# Binding a Mesorhizobium tail assembly chaperone

The target was a tail assembly chaperone from an unclassified Mesorhizobium, or possibly one domain of it.

Target sequence: MKFVLTKEYRYWWPVKIERPDPVNPGKWQVQSYMHEFVGVSEDEAKALNKEIEALSTAEEKRAHEHDLLIKASRNWRDVIDDDKNAVEFTEELLRQALQDTWYRVGLYNAYASSLASPAARKGN

The site was mostly helical, with aromatic residues (Trp102, Tyr108, Tyr111), charged residues (Arg62, Glu65, Arg104) and a neighbouring strand surface bearing Glu18 and Trp28. A 92-residue minibinder met it chiefly through its first and third helices.

Starting binder: NSSFLTVADAKQAQLMMKRVYSDVLRDDDDDEKEELILEAFQEMEDSIEEIAAAGDDDASEKLEEVIDDAMVKIMRILLSSSSRRRRRRRRR

Structure prediction before any mutation:
Amino acid sequence: MKFVLTKEYRYWWPVKIERPDPVNPGKWQVQSYMHEFVGVSEDEAKALNKEIEALSTAEEKRAHEHDLLIKASRNWRDVIDDDKNAVEFTEELLRQALQDTWYRVGLYNAYASSLASPAARKGN
Amino acid sequence: NSSFLTVADAKQAQLMMKRVYSDVLRDDDDDEKEELILEAFQEMEDSIEEIAAAGDDDASEKLEEVIDDAMVKIMRILLSSSSRRRRRRRRR
Repeated sequence: MKFVLTKEYRYWWPVKIERPDPVNPGKWQVQSYMHEFVGVSEDEAKALNKEIEALSTAEEKRAHEHDLLIKASRNWRDVIDDDKNAVEFTEELLRQALQDTWYRVGLYNAYASSLASPAARKGN
Repeated sequence: NSSFLTVADAKQAQLMMKRVYSDVLRDDDDDEKEELILEAFQEMEDSIEEIAAAGDDDASEKLEEVIDDAMVKIMRILLSSSSRRRRRRRRR
């Protein structure tokens, strides 16, 4: 396969969110959607961590704690609101969604899965 | 209850994380990365048990931090270039 020169290498990946079911107490529900990630290098991740480390207060550090996921994110699809309307991706909405622990775990897990399954190790 | 993390919630989150990383942990291509990830999960488990034993008023907040710290640590391990030295020696 020939090299494709692009500004960013982007890829779509499935996200599975497991969270408490609001309709059936004591039960868990599974939600899923597609998230568009972009490659983040080790150097970029280190630079971001250094920037967060330089913040002066715990509140500021918590506000930026998830910036790695935000930096790695570009888009989503199959995301809907309570009225079943499609919700367009914005960084602000992603930051809002990341306040939900189960969404946060789900997104981290999806990103980790995408990193552990490099294109060079294609399945059978 | 759904607005606060319990110890059971944190253990469930750990299980969800472990399921995703199971293939990485079985991959002999990167023993150093596997060891670091296993350490991160052990630290997470130890922290959850410590919080459970303490029973402090801020347990939910501490559990959130434990989950986040583990996720960030594991992501850094997965992004680390140092984990690729054994793969380079093996590649043909």

All structures and binding outcomes here were computed, and none was measured. Each design was compared with the parent sequence, the best one up to that point. Mutated residues belong to the binder, and their contact partners to the target.

## Design 1: M16Q and V20N

In helix 1, Met16 lay against Glu18, Trp28 and Trp102, and Val20 against Asn109 and Ser113. With M16Q and V20N in place, the binder was predicted to outbind the parent sequence, and both mutations were carried forward. Gln16 lost Trp28 but kept a backbone hydrogen bond with Asn109, while Asn20 hydrogen-bonded to Ser113 and the Asn109 backbone. Amides plausibly suited this partly polar surface, though neither mutation was tested alone.

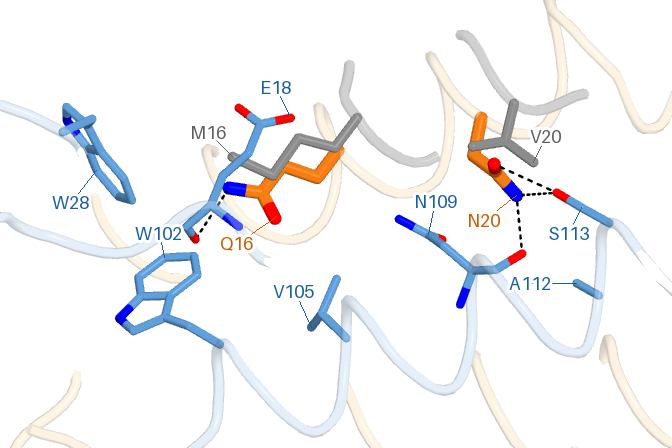
M16Q and V20N near Glu18, Trp102, Asn109 and Ser113, with old side chains gray, new ones orange and target residues blue. Each close-up shows one of several predicted models, with close polar atoms joined by dashes; the text counts only contacts that most of the models share.

## Design 2: E64M and L78P

In helix 3, Glu64 hydrogen-bonded to Thr101 and formed a salt bridge with Arg104, while Leu78 touched Ala112 and Leu115. The E64M/L78P variant's predicted affinity sank below that of the parent sequence. Met64 only grazed Thr101, and Pro78 lost Ala112. Proline lacks a backbone NH and may have strained the helix, but the two effects could not be separated.

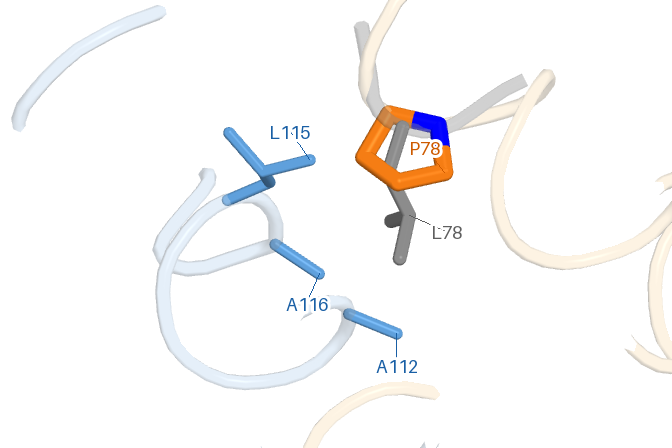
L78P beside target Ala112, Leu115 and Ala116.

## Design 3: M71L and R76N

Further along helix 3, Met71 rested on Arg104 and Tyr108, and Arg76 touched Asn49, Ile52 and Glu53, pairing with that glutamate. Due to M71L and R76N, the modelled interaction was reinforced, and this design became the parent sequence. Leu71 also reached Val105, while Asn76 gave up the salt bridge and hydrogen-bonded to Asn49. A snugger nonpolar fit, a shorter polar side chain, or both may have helped.

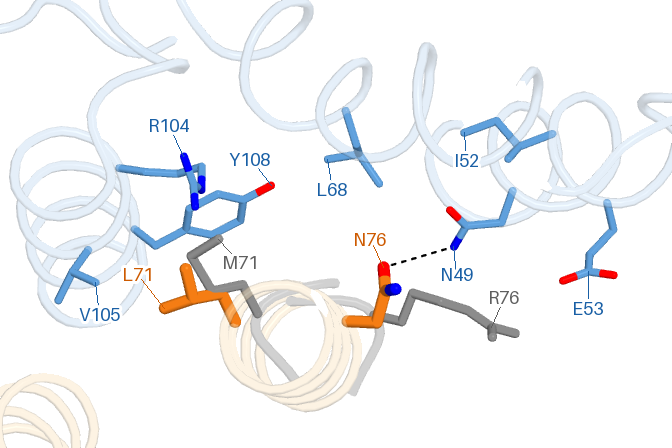
M71L and R76N among target Asn49, Glu53, Arg104, Val105 and Tyr108.

## Design 4: N1S and E65R

The terminal Asn1 had no stable partner, and binder Glu65 in helix 3 formed a salt bridge with Arg62. With N1S and E65R, the binder was predicted to match the parent sequence, which was retained. Ser1 brushed Gln99. Arg65 sat near the like-charged Arg62 but paired with target Glu65, so one ion pair may have replaced another.

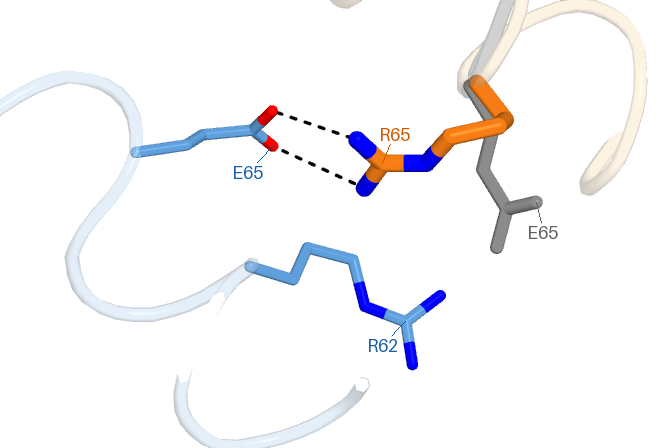
E65R with target Arg62 and Glu65.

## Design 5: A13M and E65R

Ala13 in helix 1 touched Trp102, and binder Glu65 paired with Arg62. The A13M/E65R variant's computed affinity stayed level with the parent sequence. Arg65 again found target Glu65, and Met13 extended to Thr101 and Val105. However, binder Gln16 lost Glu18 and Trp102, which perhaps offset the added packing.

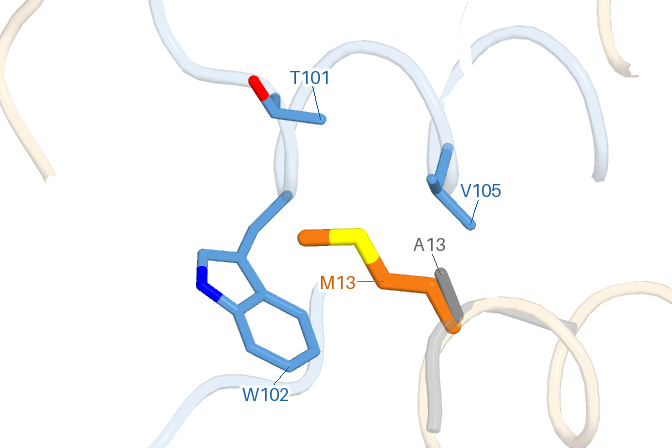
A13M against target Thr101, Trp102 and Val105.

## Design 6: N1S and V72I

Asn1 lacked a steady contact, and Val72 in helix 3 leaned on Tyr108. N1S and V72I left the predicted interaction undisturbed. Ser1 skimmed Gln99 and Thr101, while Ile72 kept Tyr108 and reached target Glu65. An extra carbon beside a charged residue presumably offered little.

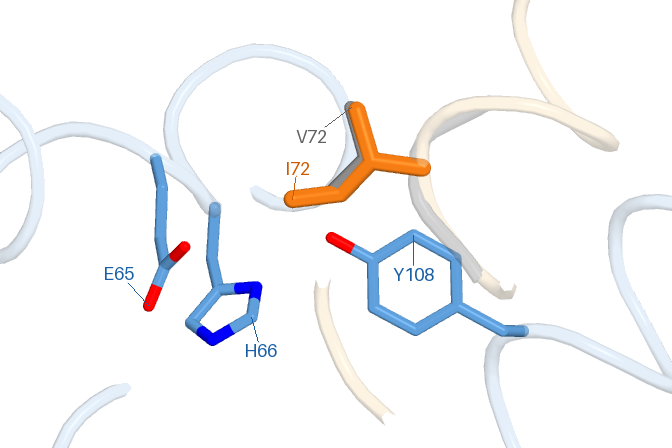
V72I near target Glu65, His66 and Tyr108.

## Design 7: Q12L and V24N

In helix 1, Gln12 lay against Trp28 and Trp102, and Val24 against Ser113 and Ala116. With Q12L and V24N, the binder appeared in the model to equal the parent sequence. Leu12 kept both tryptophans, suggesting that the rings accepted aliphatic and amide side chains alike. Asn24 lost Ala116, while the neighbouring binder Leu25 gained Ala112 and Ser113.

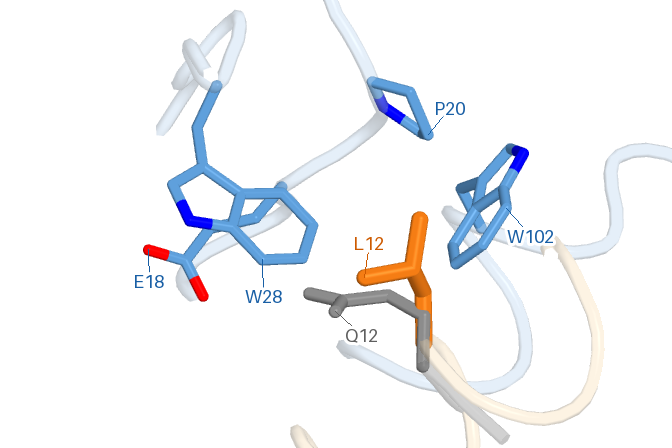
Q12L beside target Trp28 and Trp102.

## Design 8: E64D and R84V

Glu64 engaged Thr101 and Arg104, and Arg84 in helix 4 sat near the like-charged Arg121. The E64D/R84V variant's expected affinity remained about that of the parent sequence. The shorter Asp64 preserved the hydrogen bond and salt bridge. Val84 made no lasting contact, so the repulsion it removed was probably minor.

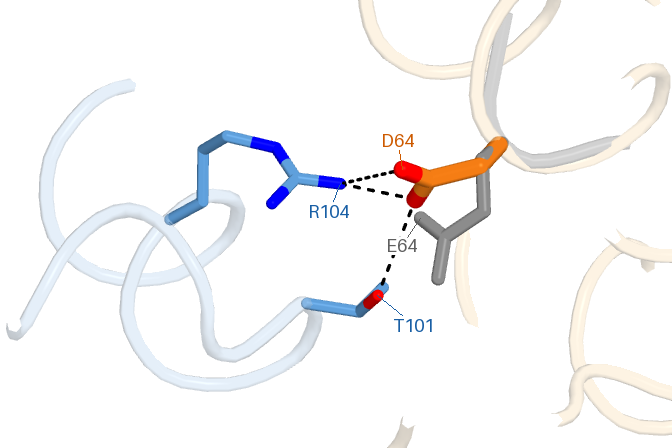
E64D with target Thr101 and Arg104.

## Design 9: Q16V and E64G

Gln16 touched Glu18 and Trp102, and Glu64 bonded to Thr101 and Arg104. Due to Q16V and E64G, the predicted interaction was undermined. Val16 exchanged Trp102 for Val105, and Gly64 no longer held the target. Both residues favor helices less than those they replaced, which may have added to the cost of the altered contacts.

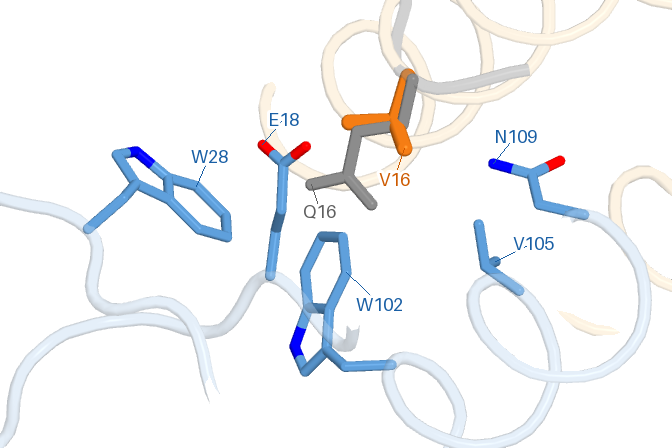
Q16V among target Glu18, Trp102, Val105 and Asn109.

## Design 10: Q12E and N20T

Gln12 rested on Trp28 and Trp102, and Asn20 hydrogen-bonded to Asn109 and Ser113. Carrying Q12E and N20T, the binder was predicted to keep pace with the parent sequence. Glu12 stayed on the tryptophans despite the nearby like charge of Glu18. Thr20 touched Asn109 without hydrogen bonding, suggesting that those bonds were dispensable.

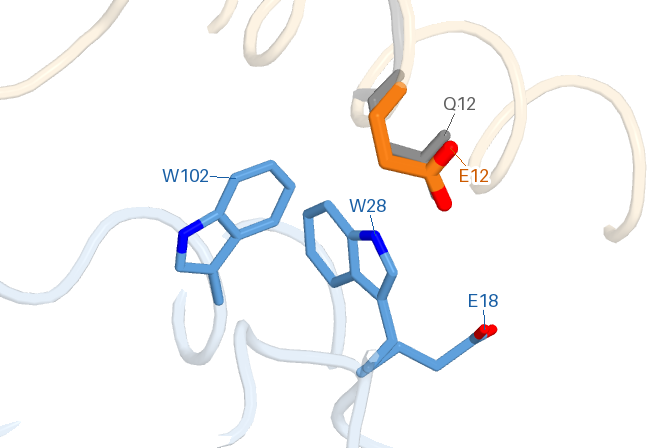
Q12E near target Glu18, Trp28 and Trp102.

## Design 11: E65Y and S81R

Binder Glu65 paired with Arg62, and Ser81 in helix 4 made side-chain and backbone hydrogen bonds with Glu42. The E65Y/S81R variant's modelled affinity stayed close to that of the parent sequence. Tyr65 still lay on Arg62, and Arg81 kept only the backbone bond. Neither lost side-chain bond seemed essential.

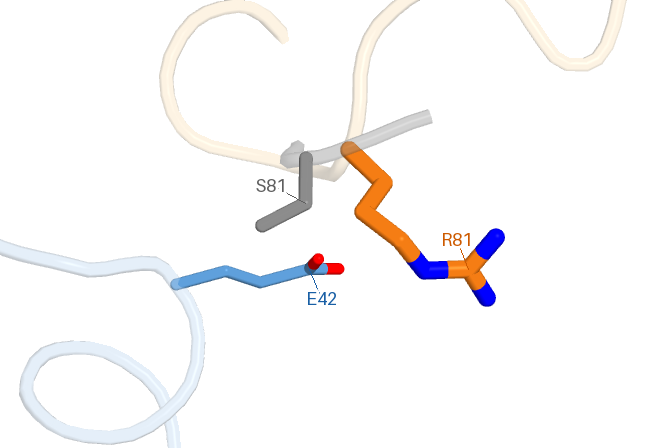
S81R beside target Glu42.

## Design 12: E64A and D69R

In helix 3, Glu64 bonded to Thr101 and Arg104, while Asp69 paired with Arg62 close to target Glu65. After E64A and D69R, the computed interaction was essentially unchanged. Ala64 made only glancing contacts and Arg69 no steady ones, but binder Asp68 gained a salt bridge to Arg62, possibly compensating. Losing the Glu64 bonds therefore seemed insufficient to explain designs 2 and 9.

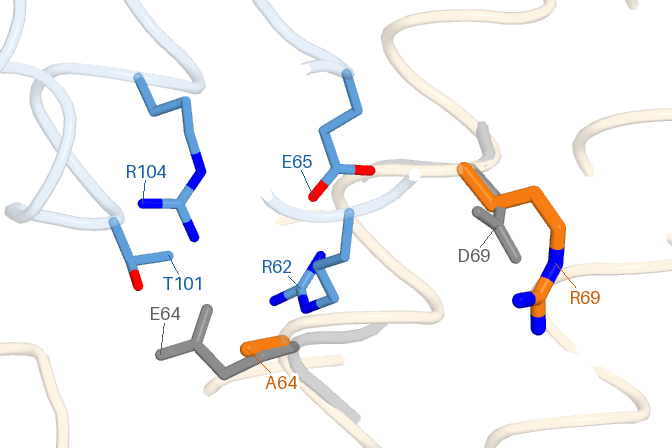
E64A and D69R near target Arg62, Glu65, Thr101 and Arg104.

## Design 13: E65D and D68W

Binder Glu65 paired with Arg62, while Asp68 in helix 3 paired with Arg104 and touched target Glu65 and His66. With E65D and D68W, the binder was predicted to underperform the parent sequence. Asp65 kept its salt bridge, but Trp68 lost both the ion pair and His66. Binder Val72 also lost Tyr108, and binder Met75 lost Leu68. Since position 65 had tolerated larger changes, the bulky indole was the likelier cause.

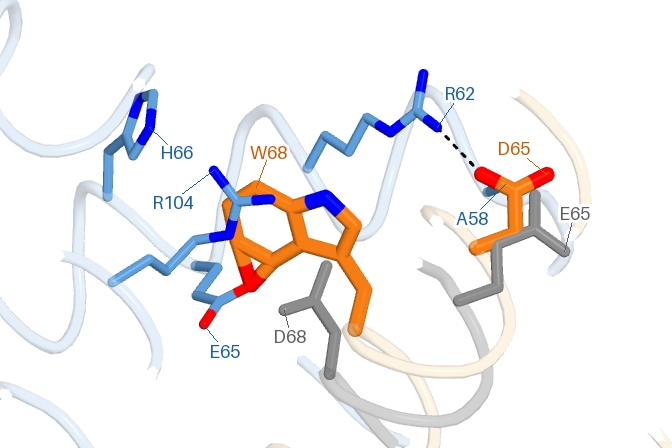
D68W and E65D among target Arg62, Glu65, His66 and Arg104.

## Design 14: D68N and R84E

Asp68 paired with Arg104 beside the like-charged target Glu65, and Arg84 lay near Arg121. The D68N/R84E variant's predicted affinity was level with the parent sequence. Asn68 hydrogen-bonded to both target Glu65 and Arg104, while Glu84 found no stable partner. Position 68 apparently needed a compact polar group more than a charge.

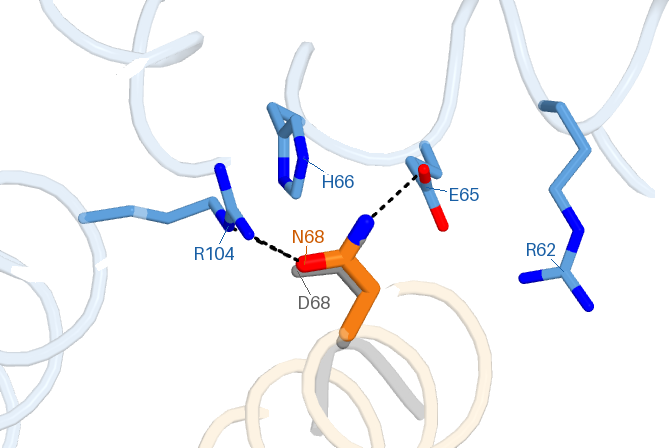
D68N with target Glu65, His66 and Arg104.

## Design 15: A13M and Q16M

Ala13 and Gln16 both touched Trp102, and Gln16 also met Glu18 and Asn109. Due to A13M and Q16M, the modelled interaction was weakened. The binder shifted: Met13 added Thr101, while Met16 moved from Trp102 to Val105 and lost the backbone bond with Asn109. Because A13M had been tolerated in design 5, the loss may reflect the removal of Gln16 or crowding between methionines a helical turn apart.

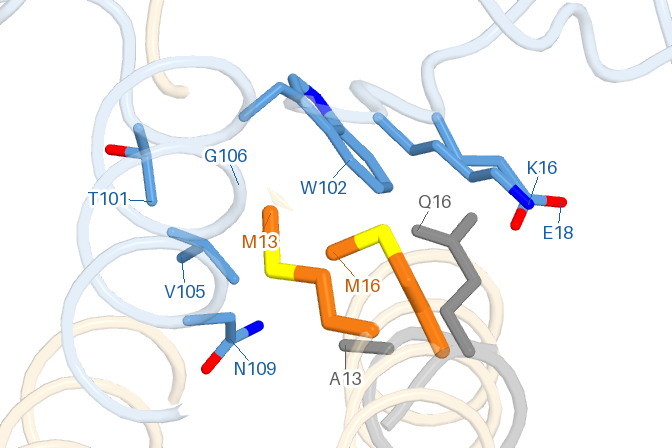
Q16M and A13M near target Glu18, Thr101, Trp102, Val105 and Asn109.

## Design 16: D9E and Q12M

In helix 1, Asp9 touched Trp102, and Gln12 touched Trp28 and Trp102. With D9E and Q12M, the binder was expected to match the parent sequence. Glu9 and Met12 kept the same partners, again suggesting that these rings accepted varied side chains.

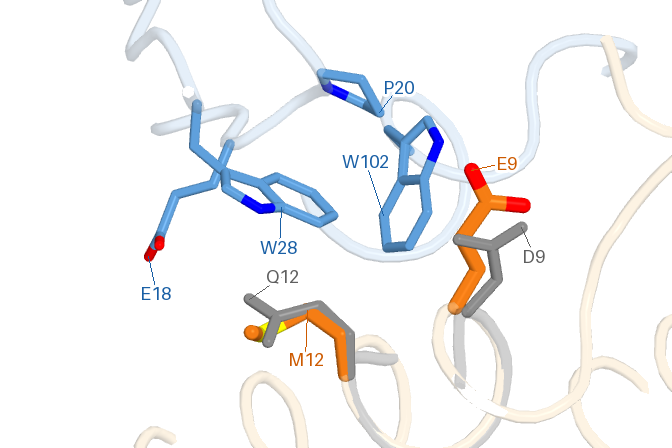
Q12M and D9E beside target Trp28 and Trp102.

## The resulting binder

The best overall was design 3, carrying M16Q, V20N, M71L and R76N. It was predicted to bind far better than the starting binder, with a confidently modelled interface.

Final binder: NSSFLTVADAKQAQLQMKRNYSDVLRDDDDDEKEELILEAFQEMEDSIEEIAAAGDDDASEKLEEVIDDALVKIMNILLSSSSRRRRRRRRR

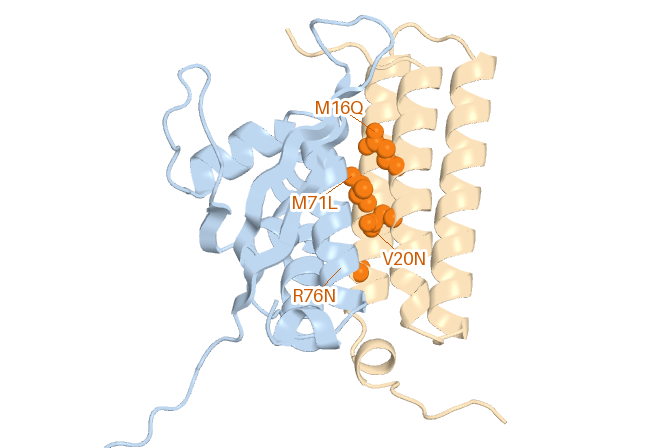
The whole final complex, with the target pale blue, the binder pale orange and the side chains that differ from the start as orange spheres.

## What the target wanted

The predictions favored a nonpolar face on binder helix 3, with Leu71, Val72, Met75, Leu78 and Leu79 covering target Leu68, Val105, Tyr108, Tyr111, Ala112 and Leu115. Polar side chains flanked it: binder Asn76 met target Asn49, and a compact aspartate or asparagine at binder position 68 met target Arg104. On helix 1, they favored Gln16 near target Glu18 and Trp102, with asparagine or threonine at position 20 against target Asn109. Binder positions 12, 65 and 84 accepted varied chemistry without predicted gain.

The predictions argued against proline or glycine in helix 3, tryptophan at binder position 68, and valine or methionine in place of Gln16. Because every mutation came with a partner, each of these preferences remained an inference.